Student: How can an antibody grip a site crowded with negative charge yet partly hydrophobic? The target is a DUF1902 domain-containing protein from Alphaproteobacteria.

Target: MSSYTVHARWDPTSATWWTDGEDIPGLTCQADSFEELVDVIFELGPELLRDNGIEPLGQSVEINVVAERRATACIAA

Starting Fv: VH: QVQLKQSGPGLVQPGGSLSITCTVSGFSSENLGDHWVRQSPGKGLEWLGVISSDGDTDYNTPFTSRLSINKDNSKSQVFFKMNSLQSNDTAIYYCARTIRSRRSPLDYWGQGTLVTVSA VL: DIQMTQSPVILSVSPGERVSFSCRASQSLSLRLHWYQQRTNGSPRLLIKYRSFLQSGIPSRFSGSGSGTDFTLSINSVESEDIADYYCQQSKSDPLTFGAGTKLELK

This is the structural model for those sequences.
Amino acid sequence: MSSYTVHARWDPTSATWWTDGEDIPGLTCQADSFEELVDVIFELGPELLRDNGIEPLGQSVEINVVAERRATACIAA
Amino acid sequence: QVQLKQSGPGLVQPGGSLSITCTVSGFSSENLGDHWVRQSPGKGLEWLGVISSDGDTDYNTPFTSRLSINKDNSKSQVFFKMNSLQSNDTAIYYCARTIRSRRSPLDYWGQGTLVTVSA
Amino acid sequence: DIQMTQSPVILSVSPGERVSFSCRASQSLSLRLHWYQQRTNGSPRLLIKYRSFLQSGIPSRFSGSGSGTDFTLSINSVESEDIADYYCQQSKSDPLTFGAGTKLELK
């Protein structure tokens, strides 16, 4: 059973979560919340894998979504 | 292939009730929502409600007092019932199904059932 | 409820022209905006899901774009089979709501 890791990244300028299609080809999207992006990843990911010929119809796959968000914080007195 | 077939057209007297059966075929194991949508010249496409795979229902607010959606998974059937119809309920009624989430797009649609409420 | 506003009401174009359909939502939808085609005497048919993803079997001349509250469906070279009504629909919150539609016709 194949496993895929999809990286969700935060863009502080636009205040959105995004994926760039490197993890699952064609899965390039941007959402206002992590929950929305995760929903779309799980809905579209398998379809893109099938339509791109990477996985056959009826195959089960594992999709792992990993999020990264960085910020600088100041230690207050 | 997935097909949704609806019971035939209806003529309803004012104040009467409407029942439509949607039979689903060609579907694999999981679905997350069976929706009902109607289409009329005055209101366009109007969402009426949904029944989830576990039987939970949610109805559009104007219809909560007169709409009932039920299902029989063993027969792959979804049942739509609406009471107290009036002339402005004349419309084409559709069943539609989502696959992964009840908030997914409506991937599959029935052929529609024309319902006329006579004056 | 989320209000969906489509414009214009009617688009009249010649075959081969590019056409764009506008849809505006009363709230940000993020990705939960979908487009449907309805030919005369037909049921609605899903064209574009999640703003820009083409449904399987839909010709590549169709595309979707937009963000936030403003969304666009485009046909880059209109064919006679594209004559239909086009609807946007949001799935961000219940009740699900549709735009009033834009009719595409040939000149």
């Amino acid at each position: 059973m194949s496993s895929y890791t999809v990286h969700a990244r935060w863009d502080p300028t636009s205040a959105t979560w995004w994926t760039d299609g490197e993890d699952i080809p064609g899965l390039t999207c941007q959402a206002d919340s992590f929950e929305e992006l995760v929903d779309v990843i799980f809905e579209l990911g398998p379809e893109l894998l099938r339509d791109n010929g990477i996985e056959p119809l009826g195959q089960s796959v594992e999709i792992n979504v990993v999020a990264e968000r960085r910020a600088t914080a100041c230690i207050a007195a | 292939q997935v097909q949704l077939k609806q019971s035939g057209p209806g003529l309803v007297q004012p104040g009467g009730s409407l029942s439509i059966t949607c039979t689903v075929s060609g579907f694999s194991s999981e679905n997350l929502g069976d929706h009902w949508v109607r289409q009329s010249p005055g209101k366009g496409l109007e969402w009426l409600g949904v029944i989830s795979s576990d039987g939970d229902t949610d109805y559009n607010t104007p219809f909560t007092s007169r709409l009932s959606i039920n299902k029989d998974n063993s027969k792959s059937q979804v049942f739509f019932k609406m009471n107290s119809l009036q002339s402005n309920d004349t419309a084409i009624y559709y069943c539609a199904r989502t696959i992964r989430s009840r908030r997914s797009p409506l991937d599959y649609w029935g052929q529609g059932t024309l319902v006329t409420v006579s004056a | 409820d989320i209000q969906m506003t489509q414009s214009p009401v009617i688009l009249s174009v010649s075959p081969g022209e590019r056409v764009s359909f506008s849809c505006r939502a009363s709230q940000s939808l993020s990705l939960r905006l979908h487009w449907y085609q309805q030919r005369t005497n037909g049921s609605p048919r899903l064209l574009i899901k999640y703003r820009s993803f083409l449904q399987s079997g839909i010709p590549s001349r169709f595309s979707g774009s937009g963000s936030g509250t403003d969304f666009t469906l485009s046909i880059n070279s209109v064919e006679s089979e594209d004559i239909a009504d086009y609807y946007c629909q949001q799935s961000k919150s219940d009740p699900l709501t549709f735009g009033a539609g834009t009719k595409l016709e040939l000149k």

Tutor: Both kinds of surface need suitable partners. Every structure here is computed, and each outcome reflects a model's assessment of the interface rather than a measurement. Numbering is sequential along each chain.

Student: What about heavy-chain S101L with light-chain L29A, R32F and K92R? The serine grazes target Glu43 and the leucine Glu36; the arginine and lysine form salt bridges with Asp39 and Glu36, respectively.

Tutor: The calculation favors this mutant, making it the best design so far, which is always our parent and comparison. Light-chain Phe32 covers target Glu36 and Val40, and light-chain Arg92 bridges Asp32 and Glu36. Heavy-chain Leu101 meets target Asp39, and heavy-chain Arg103 reaches Glu36. Added packing and charge pairing may both help.

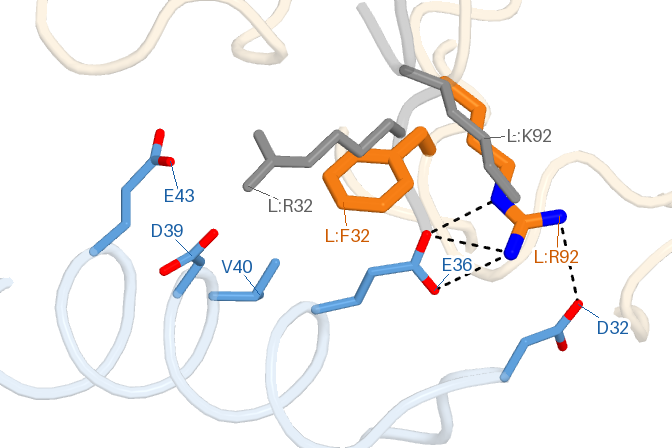
Light-chain R32F and K92R (old gray, new orange) beside target Asp32, Glu36, Asp39 and Val40 (blue). In every panel, a dashed line is a polar contact in that particular model; the text counts only contacts that most of the models share.

Student: And light-chain S28W with L31N? The serine hydrogen-bonds to target Asp32; the leucine rests against Ala31 and Val40.

Tutor: Strongly disfavored, with no reliable placement. Losing a hydrogen bond and nonpolar packing could explain it.

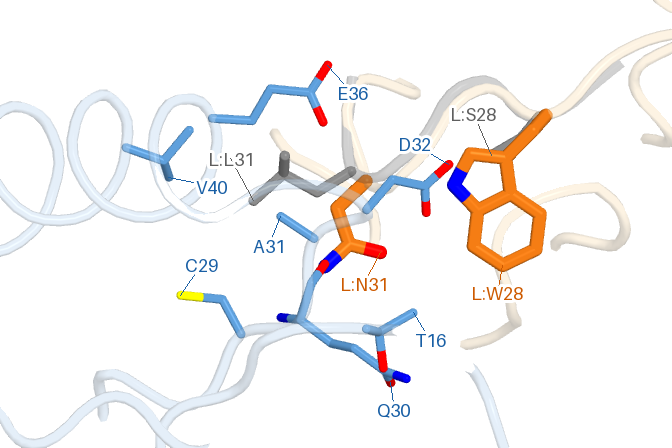
Light-chain S28W and L31N overlaid on the earlier pose, near target Ala31, Asp32 and Val40.

Student: Heavy-chain I99G with light-chain D94T? Neither original residue consistently touches the target.

Tutor: Favored, so both carry forward. Neither replacement makes steady contact, leaving the gain unexplained.

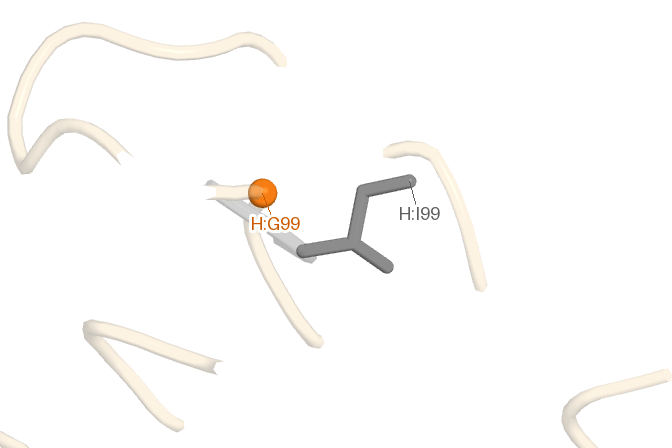
Heavy-chain I99G, with no target residue close enough to draw.

Student: What of heavy-chain L101V and R103T with light-chain L31I and R92E? The leucines contact target Asp39, Glu43, Ala31 and Val40; the arginines pair with Glu36 and Asp32.

Tutor: The calculation strongly disfavors them. The binder relocates, bringing both heavy-chain replacements to target Thr28 and light-chain Ile31 to target Leu44 and Leu48. Light-chain Glu92 loses contact, plausibly through charge repulsion.

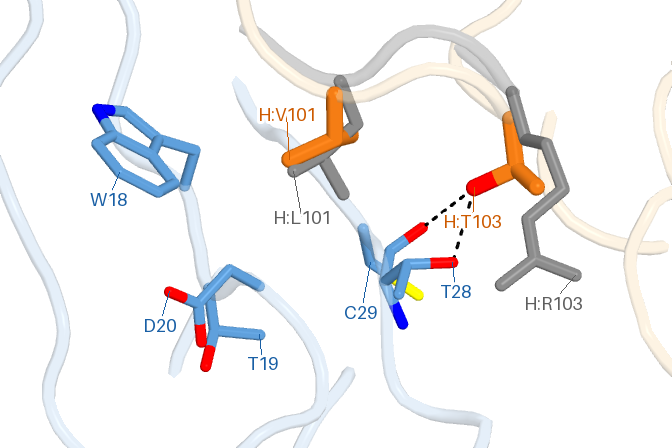
Heavy-chain L101V and R103T near target Trp18, Thr28 and Cys29, with the old binder overlaid on the new pose.

Student: Light-chain L31F with R51A? The leucine touches target Ala31 and Val40; the arginine hydrogen-bonds to Gln30's backbone.

Tutor: This pair is heavily disfavored, and its docking is uncertain. Phenylalanine may be too bulky for the leucine's niche.

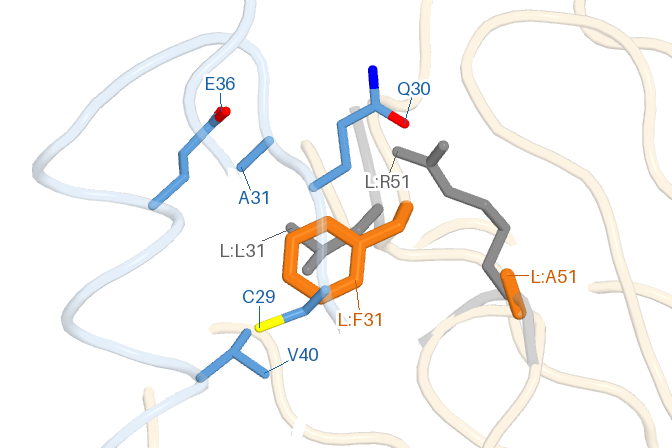
Light-chain L31F and R51A near target Gln30, Ala31 and Val40.

Student: Suppose light-chain L31F instead accompanies heavy-chain R100F, whose arginine hydrogen-bonds to target Phe42's backbone?

Tutor: That is disfavored. Light-chain Phe31 shifts to target Gln30, again suggesting poor fit. Heavy-chain Phe100 only grazes target Glu43, which loses its hydrogen bond from light-chain Tyr50. New salt bridges to target Glu35 apparently cannot compensate.

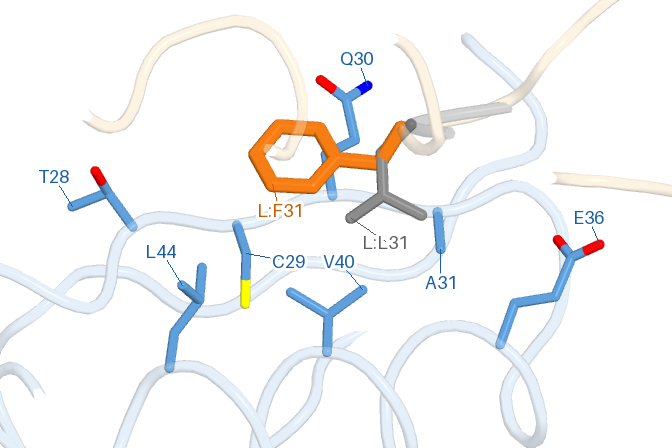
Light-chain L31F near target Gln30, Ala31 and Val40.

Student: Heavy-chain S28L and R100D with light-chain S52N? Only the arginine has a steady contact, that backbone bond.

Tutor: Strongly disfavored, without a dependable pose. Aspartate beside an acidic helix is a plausible cause.

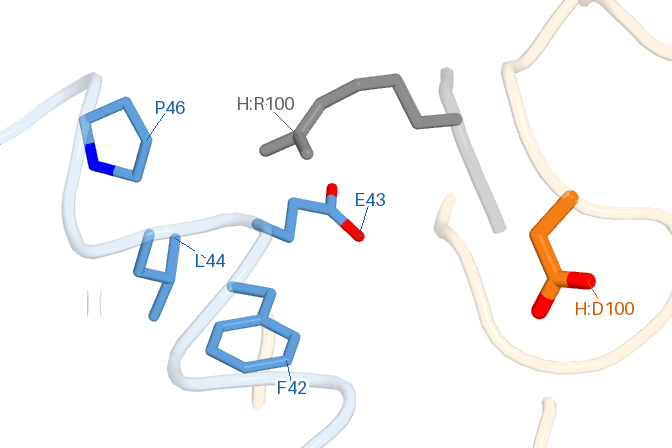
Heavy-chain R100D overlaid on the earlier pose, near target Phe42 and Glu43.

Student: How about light-chain S28N and S30T? Both CDR-L1 serines hydrogen-bond to target Asp32, the second through its backbone and also to Glu36.

Tutor: Although conservative, these substitutions are sharply disfavored, and no convincing complex emerges. Those bonds may require serine's small size.

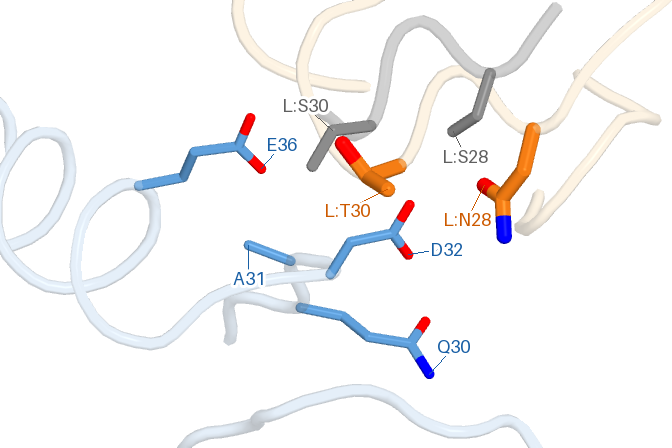
Light-chain S28N and S30T near target Asp32 and Glu36.

Student: Heavy-chain R100N with light-chain Y50D? The arginine bonds to target Phe42; the tyrosine covers Val40, Glu43 and Leu44, hydrogen-bonding to Glu43.

Tutor: The calculation heavily disfavors this mutant and cannot place it reliably. Aspartate probably sacrifices aromatic packing while adding repulsion.

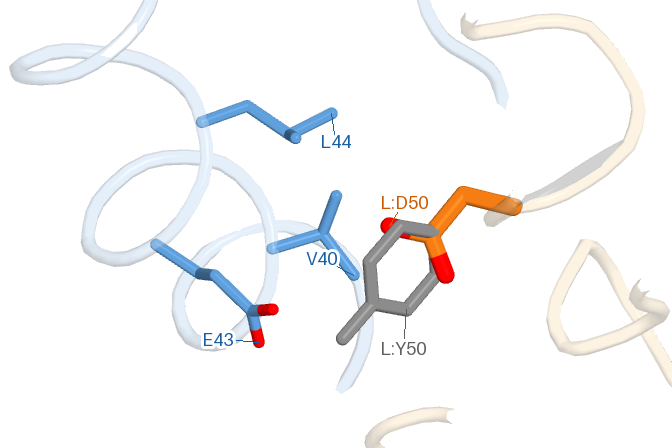
Light-chain Y50D overlaid on the earlier pose, near target Val40, Glu43 and Leu44.

Student: And light-chain S28E with S30Y, replacing the serines at target Asp32 and Glu36?

Tutor: Strongly disfavored, with the pose unresolved. An acid and a large ring presumably suit these close carboxylates poorly.

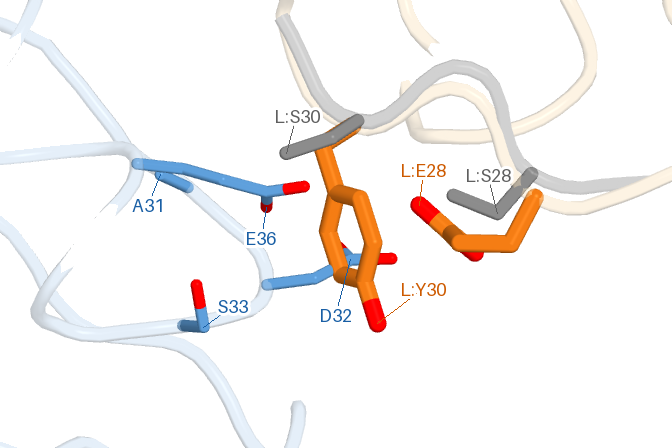
Light-chain S28E and S30Y overlaid on the earlier pose, near target Asp32 and Glu36.

Student: What about heavy-chain R100K and S104G? The arginine hydrogen-bonds to target Phe42's backbone, the serine to Glu43.

Tutor: This mutant is disfavored by the calculation. Heavy-chain Lys100 leans on target Glu43, the glycine makes no steady contact, and heavy-chain Arg103 loses its bridge to target Glu36. Keeping the charge apparently cannot make up for the lost polar bonds.

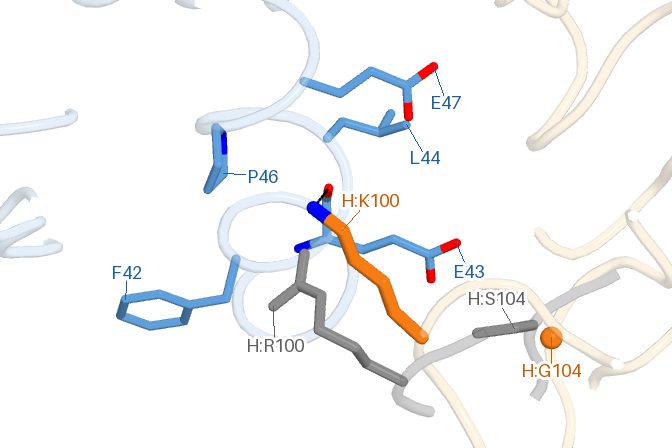
Heavy-chain R100K and S104G near target Phe42 and Glu43.

Student: Heavy-chain L101K and P105H with light-chain S30Y and Y50H? The leucine lies against target Asp39 and Glu43, and the proline grazes Glu43. The serine holds Asp32 and Glu36, the tyrosine Val40, Glu43 and Leu44.

Tutor: They are disfavored by a wide margin, with no trustworthy arrangement. Several contacts may be disrupted together, so blame cannot be apportioned.

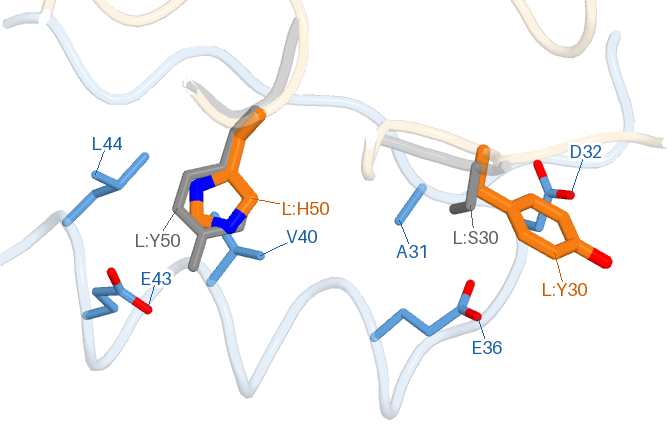
Light-chain S30Y and Y50H overlaid on the earlier pose, near target Asp32, Glu36, Val40 and Glu43.

Student: Heavy-chain R103K with light-chain S30N, L31A and F32L? The arginine pairs with target Glu36, the serine bonds to Asp32 and Glu36, and the leucine and phenylalanine together cover Ala31, Glu36 and Val40.

Tutor: The calculation disfavors this set. The binder moves, placing the light-chain replacements at target Asp51, Glu47 and Leu44, respectively, while the lysine finds no steady partner. Smaller hydrophobic side chains may anchor the original pose less well.

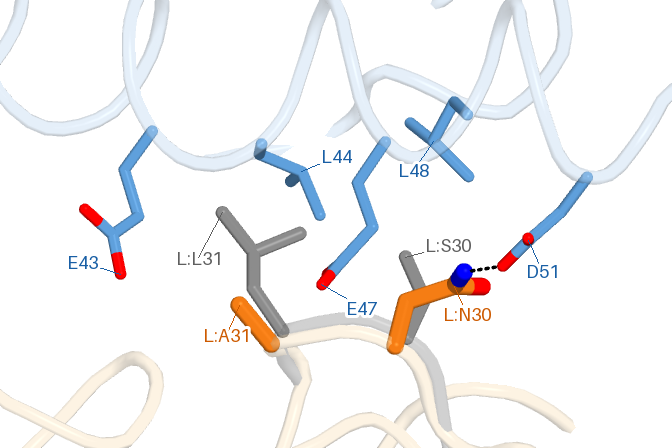
Light-chain S30N and L31A near target Glu47 and Asp51, with the old binder overlaid on the new pose.

Student: And heavy-chain N31K with light-chain R51I and S52N? Only the arginine has a steady contact, with target Gln30's backbone.

Tutor: Favored, so all three join the best design so far. Light-chain Asn52 hydrogen-bonds to target Thr28's backbone and side chain, and light-chain Phe53 gains contact with target Leu27. The other replacements make no steady contact. The new bonds may outweigh the lost one, though no mutant isolates them; the earlier mutant with S52N may suffer from its accompanying R100D.

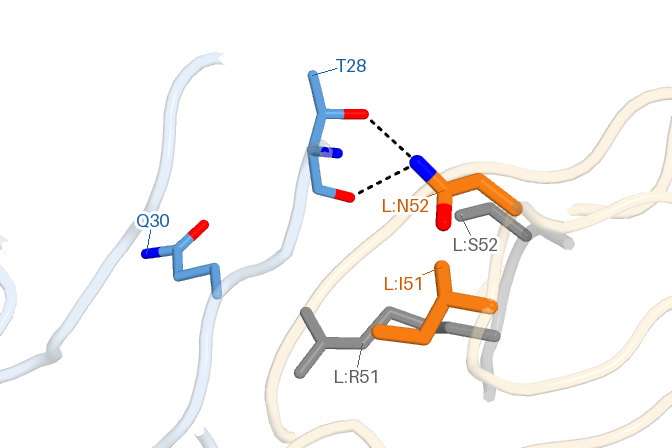
Light-chain R51I and S52N near target Thr28 and Gln30.

Student: Heavy-chain R103H with light-chain S28Q and R92K? The heavy-chain arginine now bridges target Glu35, Glu36 and Asp39. The serine bonds to Asp32, and the light-chain arginine pairs with Asp32 and Glu36.

Tutor: These are strongly disfavored. The histidine loses contact, the glutamine only brushes target Asp32, and the lysine keeps just Glu36. Light-chain Phe32 also leaves target Val40. Thinning the polar network at several points is a likely cause.

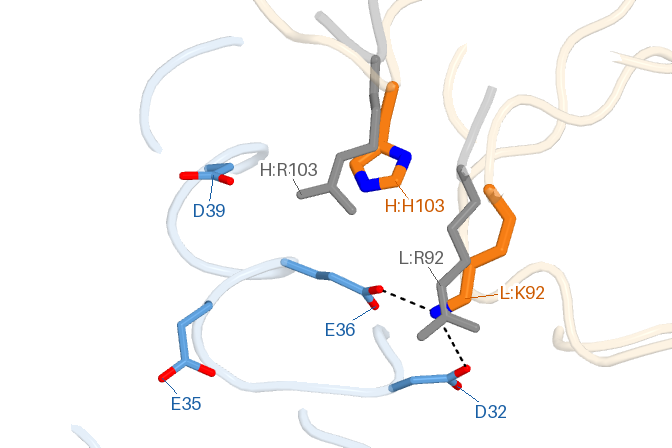
Heavy-chain R103H and light-chain R92K near target Asp32, Glu35, Glu36 and Asp39.

Student: Heavy-chain S28L with R103K? The serine has no steady contact; the arginine pairs with those same three acids.

Tutor: The calculation is about indifferent, so neither is kept. The leucine makes no steady contact, the lysine merely grazes target Glu36, and light-chain Lys49 gains a bridge to target Glu43. That may compensate, or the arginine's bridges may matter less than they appear to.

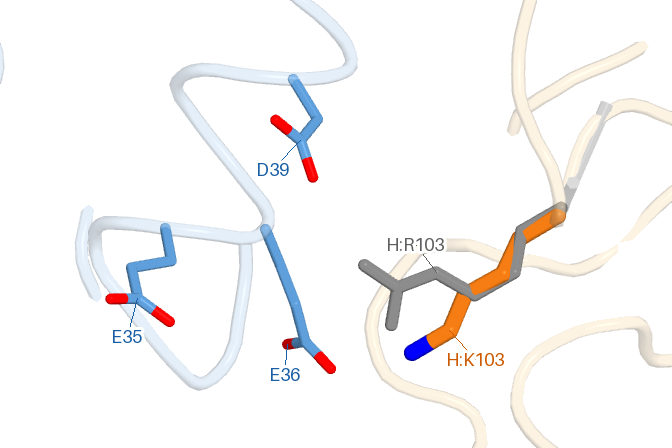
Heavy-chain R103K near target Glu35, Glu36 and Asp39.

Student: Which design is best overall?

Tutor: The one carrying heavy-chain N31K, I99G and S101L with light-chain L29A, R32F, R51I, S52N, K92R and D94T. It is strongly favored over the start, and its interface is confidently predicted.

Final Fv: VH: QVQLKQSGPGLVQPGGSLSITCTVSGFSSEKLGDHWVRQSPGKGLEWLGVISSDGDTDYNTPFTSRLSINKDNSKSQVFFKMNSLQSNDTAIYYCARTGRLRRSPLDYWGQGTLVTVSA VL: DIQMTQSPVILSVSPGERVSFSCRASQSASLFLHWYQQRTNGSPRLLIKYINFLQSGIPSRFSGSGSGTDFTLSINSVESEDIADYYCQQSRSTPLTFGAGTKLELK

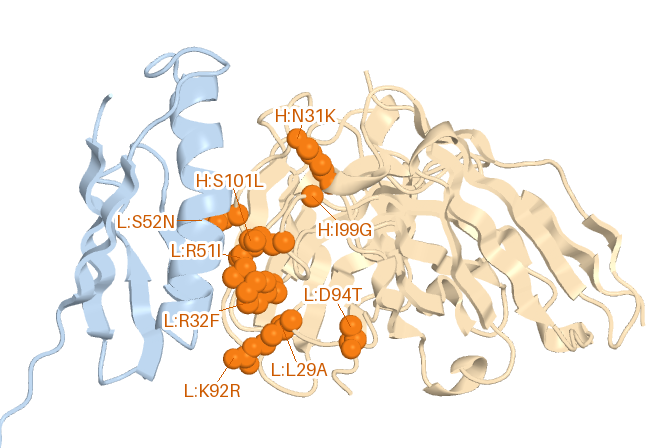
The final complex, with the target pale blue, the binder pale orange and the changed side chains as orange spheres.

Student: So what does this target want?

Tutor: The predictions favor hydrophobic packing surrounded by partners for the acids. Light-chain Leu31, Phe32, Tyr50 and Phe53 cover the patch around target Val40 and Leu44, with heavy-chain Leu101 alongside. Small hydrogen-bonding residues suit light-chain positions 28, 30 and 52 and heavy-chain position 104. Light-chain Lys49 and Arg92 and heavy-chain Arg103 supply positive charge, with lysine tolerated at the last. The predictions disfavor mutants that add acids at the interface, enlarge light-chain Ser28 or Ser30, or replace light-chain Leu31, Tyr50 or heavy-chain Arg100, though all of this evidence comes from combined substitutions.